Client: How does a binder grip a surface where exposed hydrophobic side chains lie among charged ones? My target is the phosphatase NudJ: MTWKPNVTVAAVIEQDDKYLLVEEIPRGTAIKLNQPAGHLEPGESIIQACSREVLEETGHSFLPEVLTGIYHWTCASNGTTYLRFTFSGQVVSFDPDRKLDTGIVRAAWFSIDEIRAKQAMHRTPLVMQCIEDYHAGKRYPLDILQYYD

My starting minibinder is: SRERRRRLAREFRRLDPEELLEVAKRRMREAEGGSEFGEIFEIAAAVVLDQERRNREKAEAYRKIKEALVEIAREYQRSQ

Computed backbone of the complex, before any changes:
Amino acid sequence: MTWKPNVTVAAVIEQDDKYLLVEEIPRGTAIKLNQPAGHLEPGESIIQACSREVLEETGHSFLPEVLTGIYHWTCASNGTTYLRFTFSGQVVSFDPDRKLDTGIVRAAWFSIDEIRAKQAMHRTPLVMQCIEDYHAGKRYPLDILQYYD
Amino acid sequence: SRERRRRLAREFRRLDPEELLEVAKRRMREAEGGSEFGEIFEIAAAVVLDQERRNREKAEAYRKIKEALVEIAREYQRSQ
């Protein structure tokens, strides 16, 4: 059996000092707060994965514009290693009738104060770290990401 | 479906910039609801972003298509 990290994508999406987050139930009965996020799948670029996950989890059509961070993180509870590519950009339309992915309770806009007040709900420490890096102005051009199919 | 998504991405990758915009516009206008519209948009936008970086001589054309796709999506949102 060969060890491999889990490659994931996420989006930090800010409008009018609010952030688009999802409330999800990943493995238990407790609702957790996270960015729209998910695994890179076969046959898509990292950018495609990000747009797809935002649509599937929030119903928003999302245009990635910048990379805000790459986070190498190991989950203490199960030892799983994640390599998470986080983007920011703009949402351009919204389908309120879209059935969201299994496990997503809802997507909503939260102020940074609301997010801090809900720290006990955060899926991982990266939820806040990604927002803090975005708020600090971390922006990297997408041209570092190349896709060869 | 995943196969449909892969087929559409391959279709868009084969098109030059002007063709890509025209085909994407037609498919978005013909979409049977917001879910199909959003799917076409995200596939087209992602292809445009990937091609812009790979094709330096056509990068400006791809940037203009990105802007056009965004405007189409915003007009669609306003009509909902």

Consultant: It has to cover the greasy groups while leaving the polar ones water or a partner. Every structure and binding effect here is a computed best guess, not a measurement.

Client: Would changing the binder's phenylalanine 41 to tyrosine, alanine 73 to serine and glutamine 77 to glutamate leave binding unaffected?

Consultant: No, predicted binding drops sharply, with no reliable placement. Originally, Phe41 and Ala73 cover target Val92, and Gln77 hydrogen-bonds to target Phe94's backbone. Added polarity may suit that patch poorly.

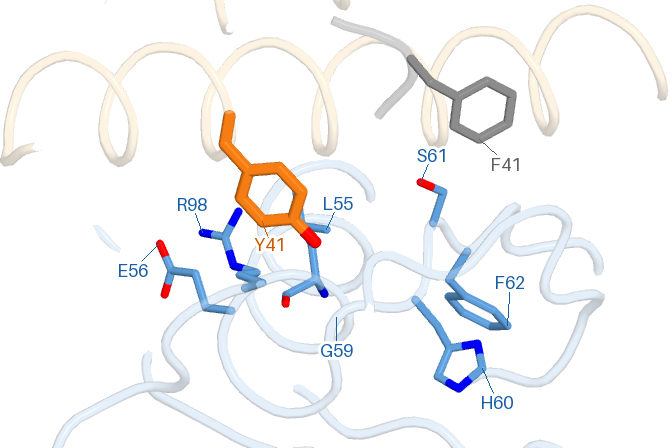
Phenylalanine 41 to tyrosine on the earlier pose, old side chain gray and new orange, with target residues including Leu55 and Ser61 in blue. Each close-up shows one of several predicted models, with close polar atoms joined by dashes; the text goes by what most predictions agree on, which may be fewer bonds.

Client: Does aspartate 50 to glutamate strengthen binding?

Consultant: No, modelled binding gets much weaker. Asp50 hydrogen-bonds to target Ser45 and rests against target Tyr147; the mutant has no dependable fit. The charge is unchanged, so length probably matters.

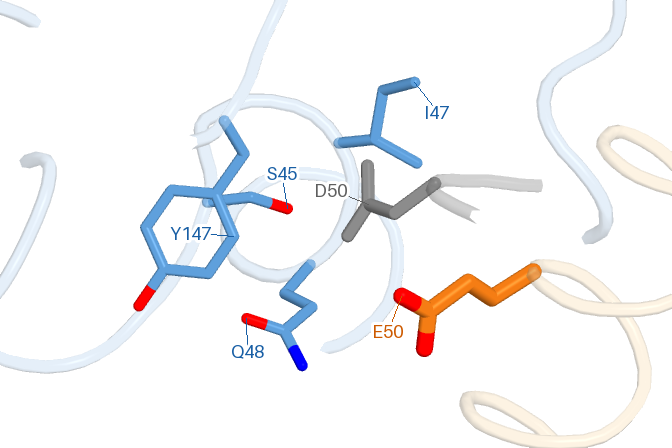
Aspartate 50 to glutamate on the earlier pose, near target Ser45 and Tyr147.

Client: Is leucine 49 to phenylalanine, with arginine 54 to glutamate and lysine 66 to leucine, a downgrade?

Consultant: Yes, a large predicted downgrade, with the binder's position uncertain. Leu49 nestles among target Ile47, Leu63 and Pro64, where a ring might be too bulky, though either other substitution could be responsible.

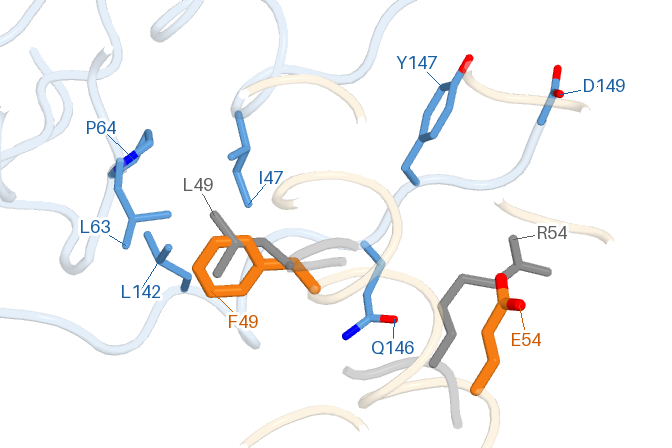
Leucine 49 to phenylalanine and arginine 54 to glutamate, with target Ile47, Leu63 and Tyr147.

Client: Would glutamate 42 to tyrosine, valine 47 to leucine and arginine 53 to lysine leave binding unchanged?

Consultant: No, expected binding falls steeply, and no clear complex emerges. Arg53 hydrogen-bonds to the target backbone at Leu142 and Leu145. Lysine may not bridge both, but its effect isn't isolated.

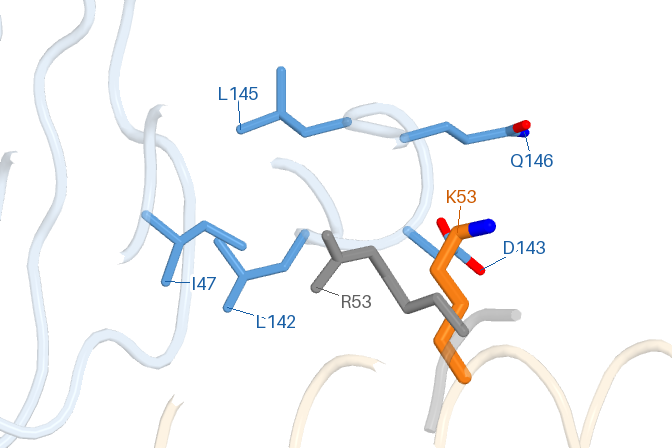
Arginine 53 to lysine, with target Leu142 and Leu145.

Client: Does phenylalanine 37 to tyrosine tighten binding?

Consultant: No, computed binding is far weaker, and the placement becomes doubtful. Phe37 only grazes target Ser93, so the contacts don't explain this.

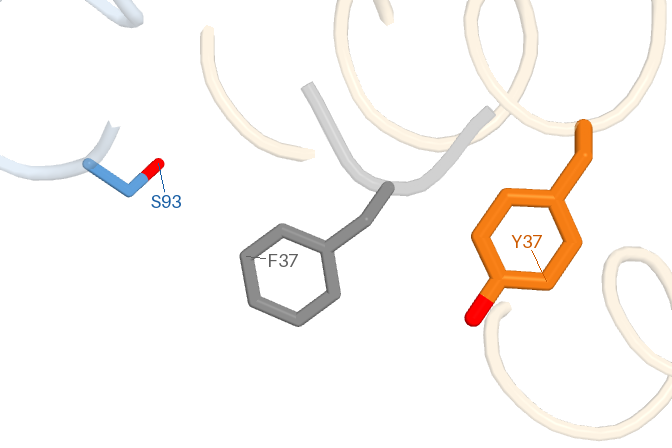
Phenylalanine 37 to tyrosine on the earlier pose, near target Ser93.

Client: Should glycine 34 to lysine, serine 35 to aspartate and alanine 45 to leucine count as a downgrade?

Consultant: Yes, a severe one in the predictions, with no settled arrangement. Ser35 hydrogen-bonds to target Asp95 and Arg98. One possible cause is repulsion between the new aspartate and Asp95.

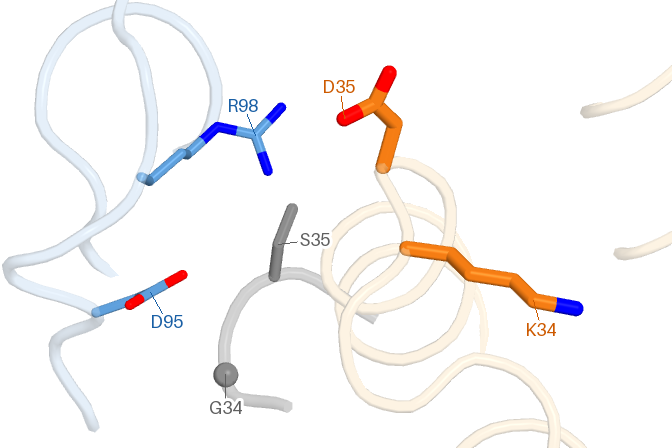
Serine 35 to aspartate and glycine 34 to lysine on the earlier pose, near target Asp95 and Arg98.

Client: Is binding indifferent to changing arginine 5 to glutamate?

Consultant: No, predicted binding plunges. Arg5 lies against target Arg52, so reversing its charge looks attractive, yet the mutant cannot be placed reliably. Simple charge pairing doesn't account for that.

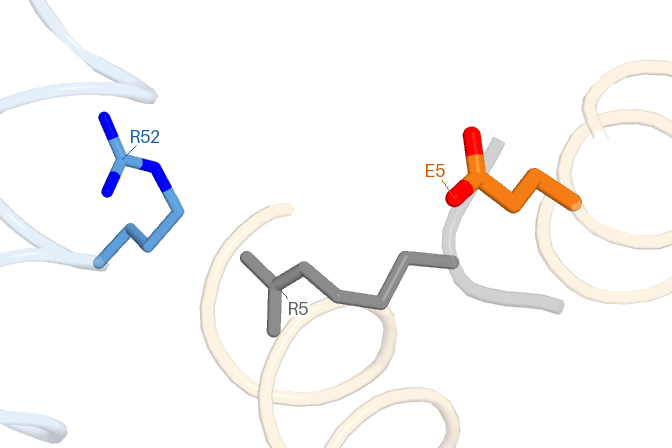
Arginine 5 to glutamate on the earlier pose, near target Arg52.

Client: Do arginine 13 to tyrosine, phenylalanine 41 to isoleucine and alanine 46 to lysine strengthen binding?

Consultant: No, modelled binding weakens, and the new contacts are uncertain. The mutant gives up Arg13's salt bridge to target Asp149 and the ring on target Val92, and enlarges the residue facing target Gln48. Any of these might hurt.

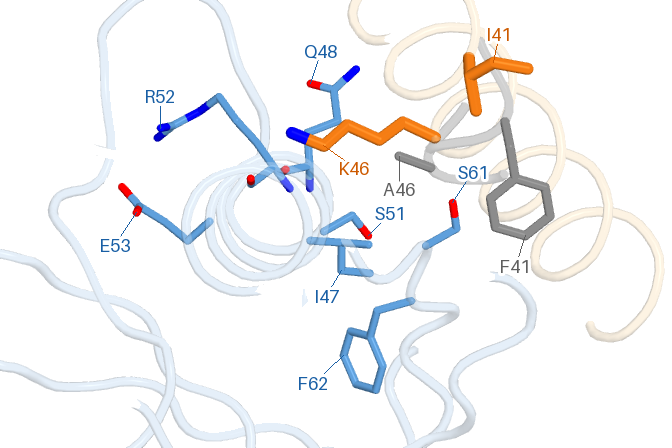
Phenylalanine 41 to isoleucine and alanine 46 to lysine on the earlier pose, near target Gln48 and Ser61.

Client: Is glycine 34 to asparagine, with valine 47 to histidine and arginine 74 to methionine, a step down?

Consultant: Yes, a big predicted step down, without a convincing complex. Only Arg74 had substantial contacts, with target Gln90 and Val92. Methionine cannot replace its hydrogen bond to Gln90, which may contribute.

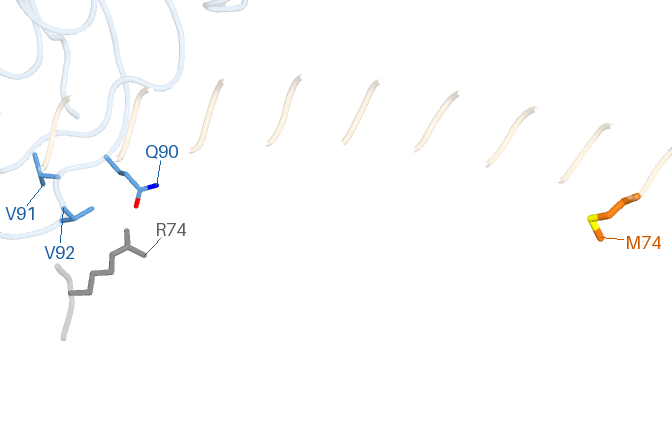
Arginine 74 to methionine on the earlier pose, near target Gln90 and Val92.

Client: Would arginine 53 to tryptophan, lysine 66 to tyrosine and valine 70 to leucine leave binding as it is?

Consultant: No, expected binding drops greatly, and the fit is unresolved. Arg53's paired backbone bonds are presumably lost, while larger residues at 66 and 70 could crowd target Leu63 and Val92.

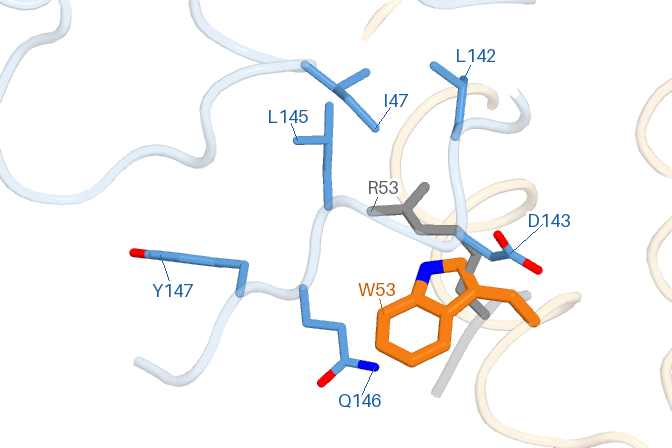
Arginine 53 to tryptophan, with target Leu142, Asp143 and Leu145.

Client: Does alanine 46 to serine strengthen binding?

Consultant: Yes, predicted binding strengthens greatly, making this the running best. Serine sits against target Gln48 as alanine did. Elsewhere, binder Arg2 gains contact with target Arg52, and Gln77 stops packing against target Phe94. A small hydroxyl may suit the polar neighbour, but the contacts don't explain so large a gain.

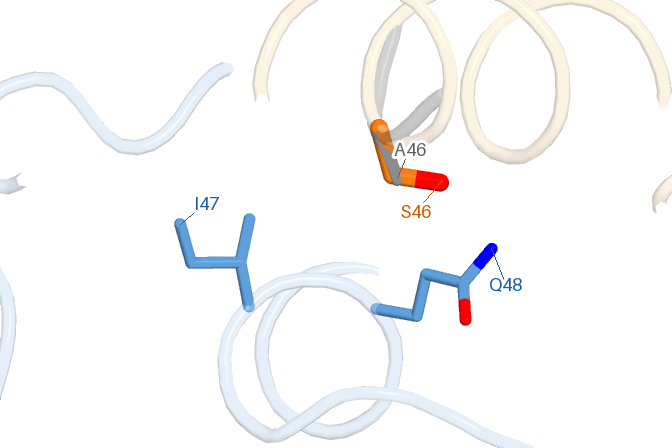
Alanine 46 to serine, with target Ile47 and Gln48.

Client: Is glycine 34 to proline a downgrade from that running best?

Consultant: Yes, a large computed downgrade, with no trustworthy placement. Gly34 only brushes target Asp95; rigid proline may distort the binder's loop there.

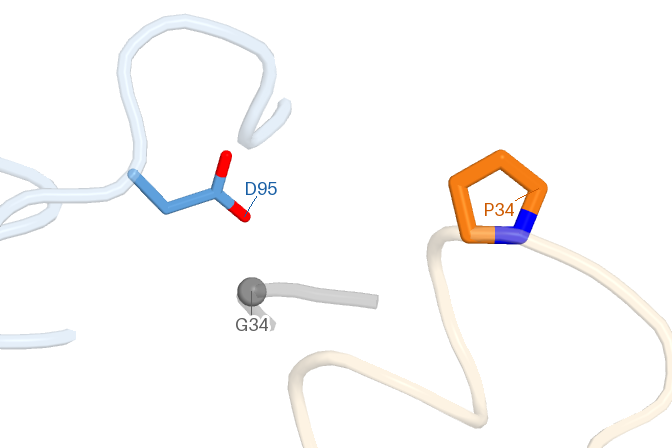
Glycine 34 to proline on the earlier pose, near target Asp95.

Client: Would serine 35 to tryptophan, arginine 54 to lysine and arginine 74 to leucine leave binding unaffected?

Consultant: No, modelled binding falls sharply, and the geometry is unclear. In the running best these residues all make hydrogen bonds, reaching target Asp95, Arg98, Gln90 and Tyr147's backbone. Disturbing several together may be too costly.

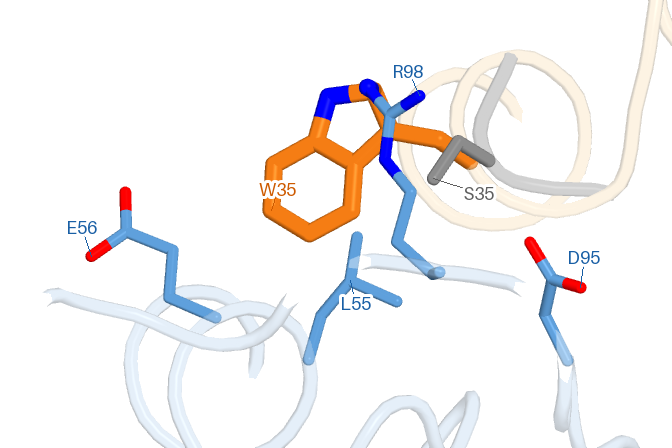
Serine 35 to tryptophan, with target Asp95 and Arg98.

Client: Does glycine 34 to lysine alone improve binding?

Consultant: Yes, predicted binding improves, and Lys34 joins Ser46 in the running best. The lysine makes no lasting target contact, and binder Ser35 loses its bonds to target Asp95 and Arg98, so the contacts leave the gain unexplained. This substitution also appeared in a losing trio: a group's result needn't describe each member.

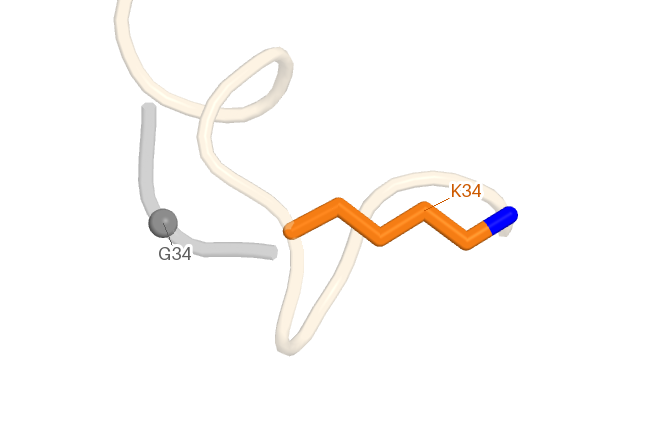
Glycine 34 to lysine, with the old binder laid onto the new pose and no target residue close enough to draw.

Client: Is glutamate 42 to valine a downgrade?

Consultant: Yes, a major predicted downgrade, with no dependable fit. Glu42 lies against target Ser51 and Arg52, so losing a negative charge beside that arginine might matter in this background.

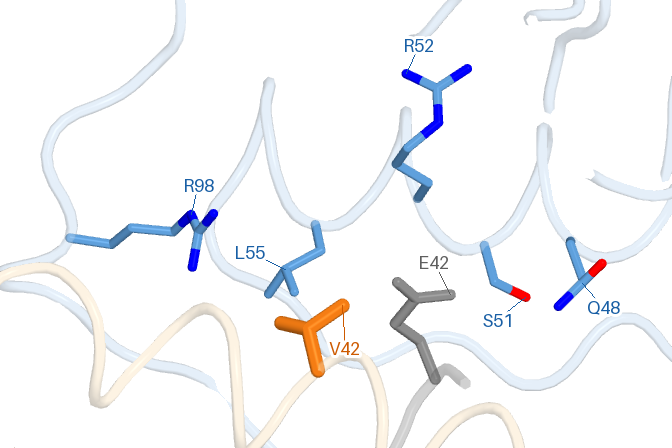
Glutamate 42 to valine on the earlier pose, near target Ser51, Arg52 and Leu55.

Client: Would lysine 25 to arginine, glutamate 42 to valine and alanine 45 to methionine together leave binding unchanged?

Consultant: No, computed binding rises, and all three carry forward. Met45 packs against target Leu63, which alanine scarcely reached. Val42 meets target Ser51 and Leu55, while Arg25 makes no steady contact. Binder Arg5 and Glu39 gain salt bridges to target Glu41 and Arg98, respectively, as Arg2 leaves target Arg52 and Glu56. Since valine alone fared badly, its companions apparently compensate, plausibly through methionine's packing.

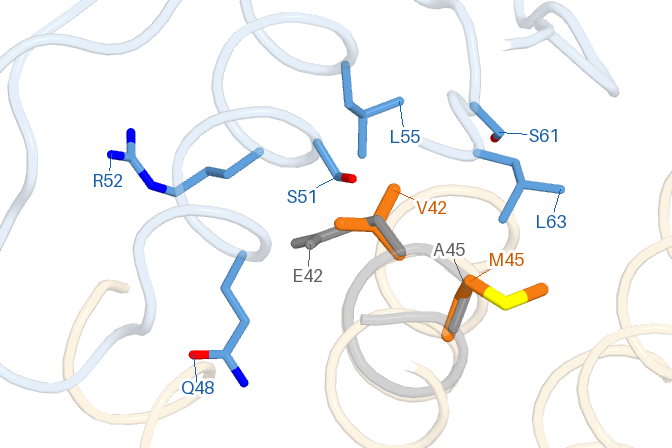
Glutamate 42 to valine and alanine 45 to methionine, with target Ser51, Leu55 and Leu63.

Client: Do glycine 38 to alanine, glutamate 39 to aspartate and glutamate 52 to methionine strengthen binding?

Consultant: Yes, expected binding strengthens, and the running best takes all three. Ala38 now rests on target Leu55; Asp39 gives up that contact but keeps the bridge to target Arg98. Met52 has no consistent target partner. Elsewhere, binder Arg2, Arg13 and Ser35 gain contacts, while Lys66 and Ala73 lose theirs. Alanine may also steady its helix, but the credit can't be divided.

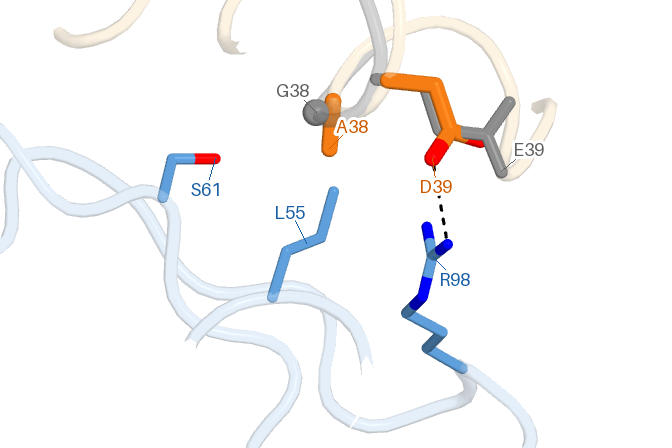
Glutamate 39 to aspartate and glycine 38 to alanine, with target Leu55, Ser61 and Arg98.

Client: Is methionine 45 to tryptophan a downgrade?

Consultant: Yes, a predicted downgrade. Tryptophan reaches target Pro64 as well as Leu63, and binder Phe41 gains Leu63. However, binder Val42, Leu49 and Asp50 lose packing against target Ser51, Leu63 and Tyr147, respectively. The large ring probably displaces its neighbours.

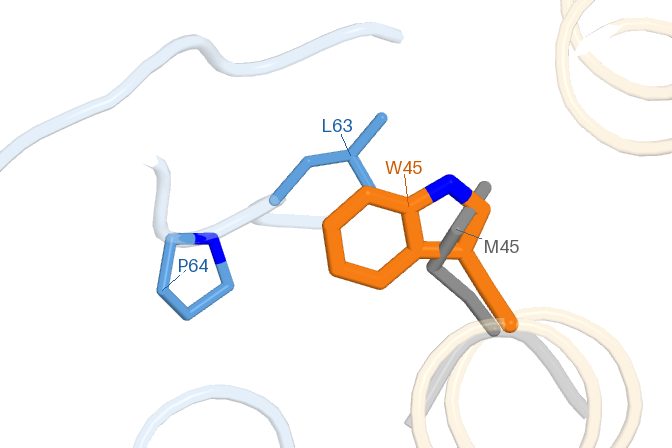
Methionine 45 to tryptophan, with target Leu63 and Pro64.

Client: Which design comes out best overall?

Consultant: The one carrying Arg25, Lys34, Ala38, Asp39, Val42, Met45, Ser46 and Met52. It is predicted to bind far better than the start, with a confidently modelled interface: SRERRRRLAREFRRLDPEELLEVARRRMREAEGKSEFADIFVIAMSVVLDQMRRNREKAEAYRKIKEALVEIAREYQRSQ

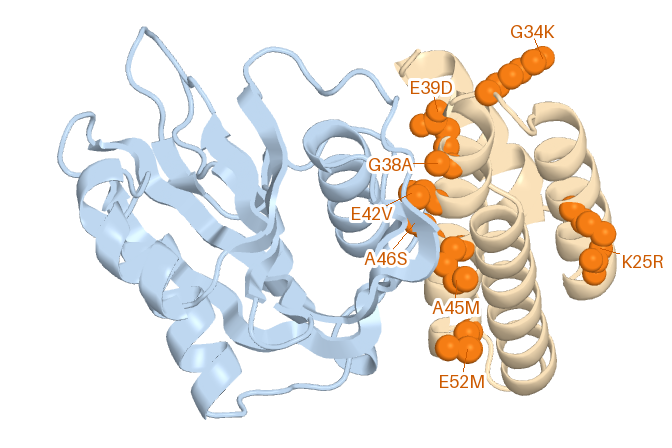
The final complex, target pale blue and binder pale orange, with side chains that differ from the start as orange spheres.

Client: What does this target want from a binder?

Consultant: The predictions favor a hydrophobic stripe along the binder's third helix, with Ala38, Phe41, Val42, Met45 and Leu49 covering target Leu55, Val92, Leu63 and Ile47. Beside it they favor closely sized polar residues: Ser46 against target Gln48, Asp50 bonding to target Ser45, and Arg53 reaching the target backbone at Leu142 and Leu145. Around the edge, binder Arg2, Arg13 and Asp39 pair with target Glu41, Asp149 and Arg98, while Arg74 and Gln77 hydrogen-bond to target Gln90 and Phe94.

On the binder, they disfavor glutamate at 5 or 50, proline at 34, tyrosine at 37 and tryptophan at 45. Valine at 42 is disfavored alone, and comes out ahead only alongside Arg25 and Met45.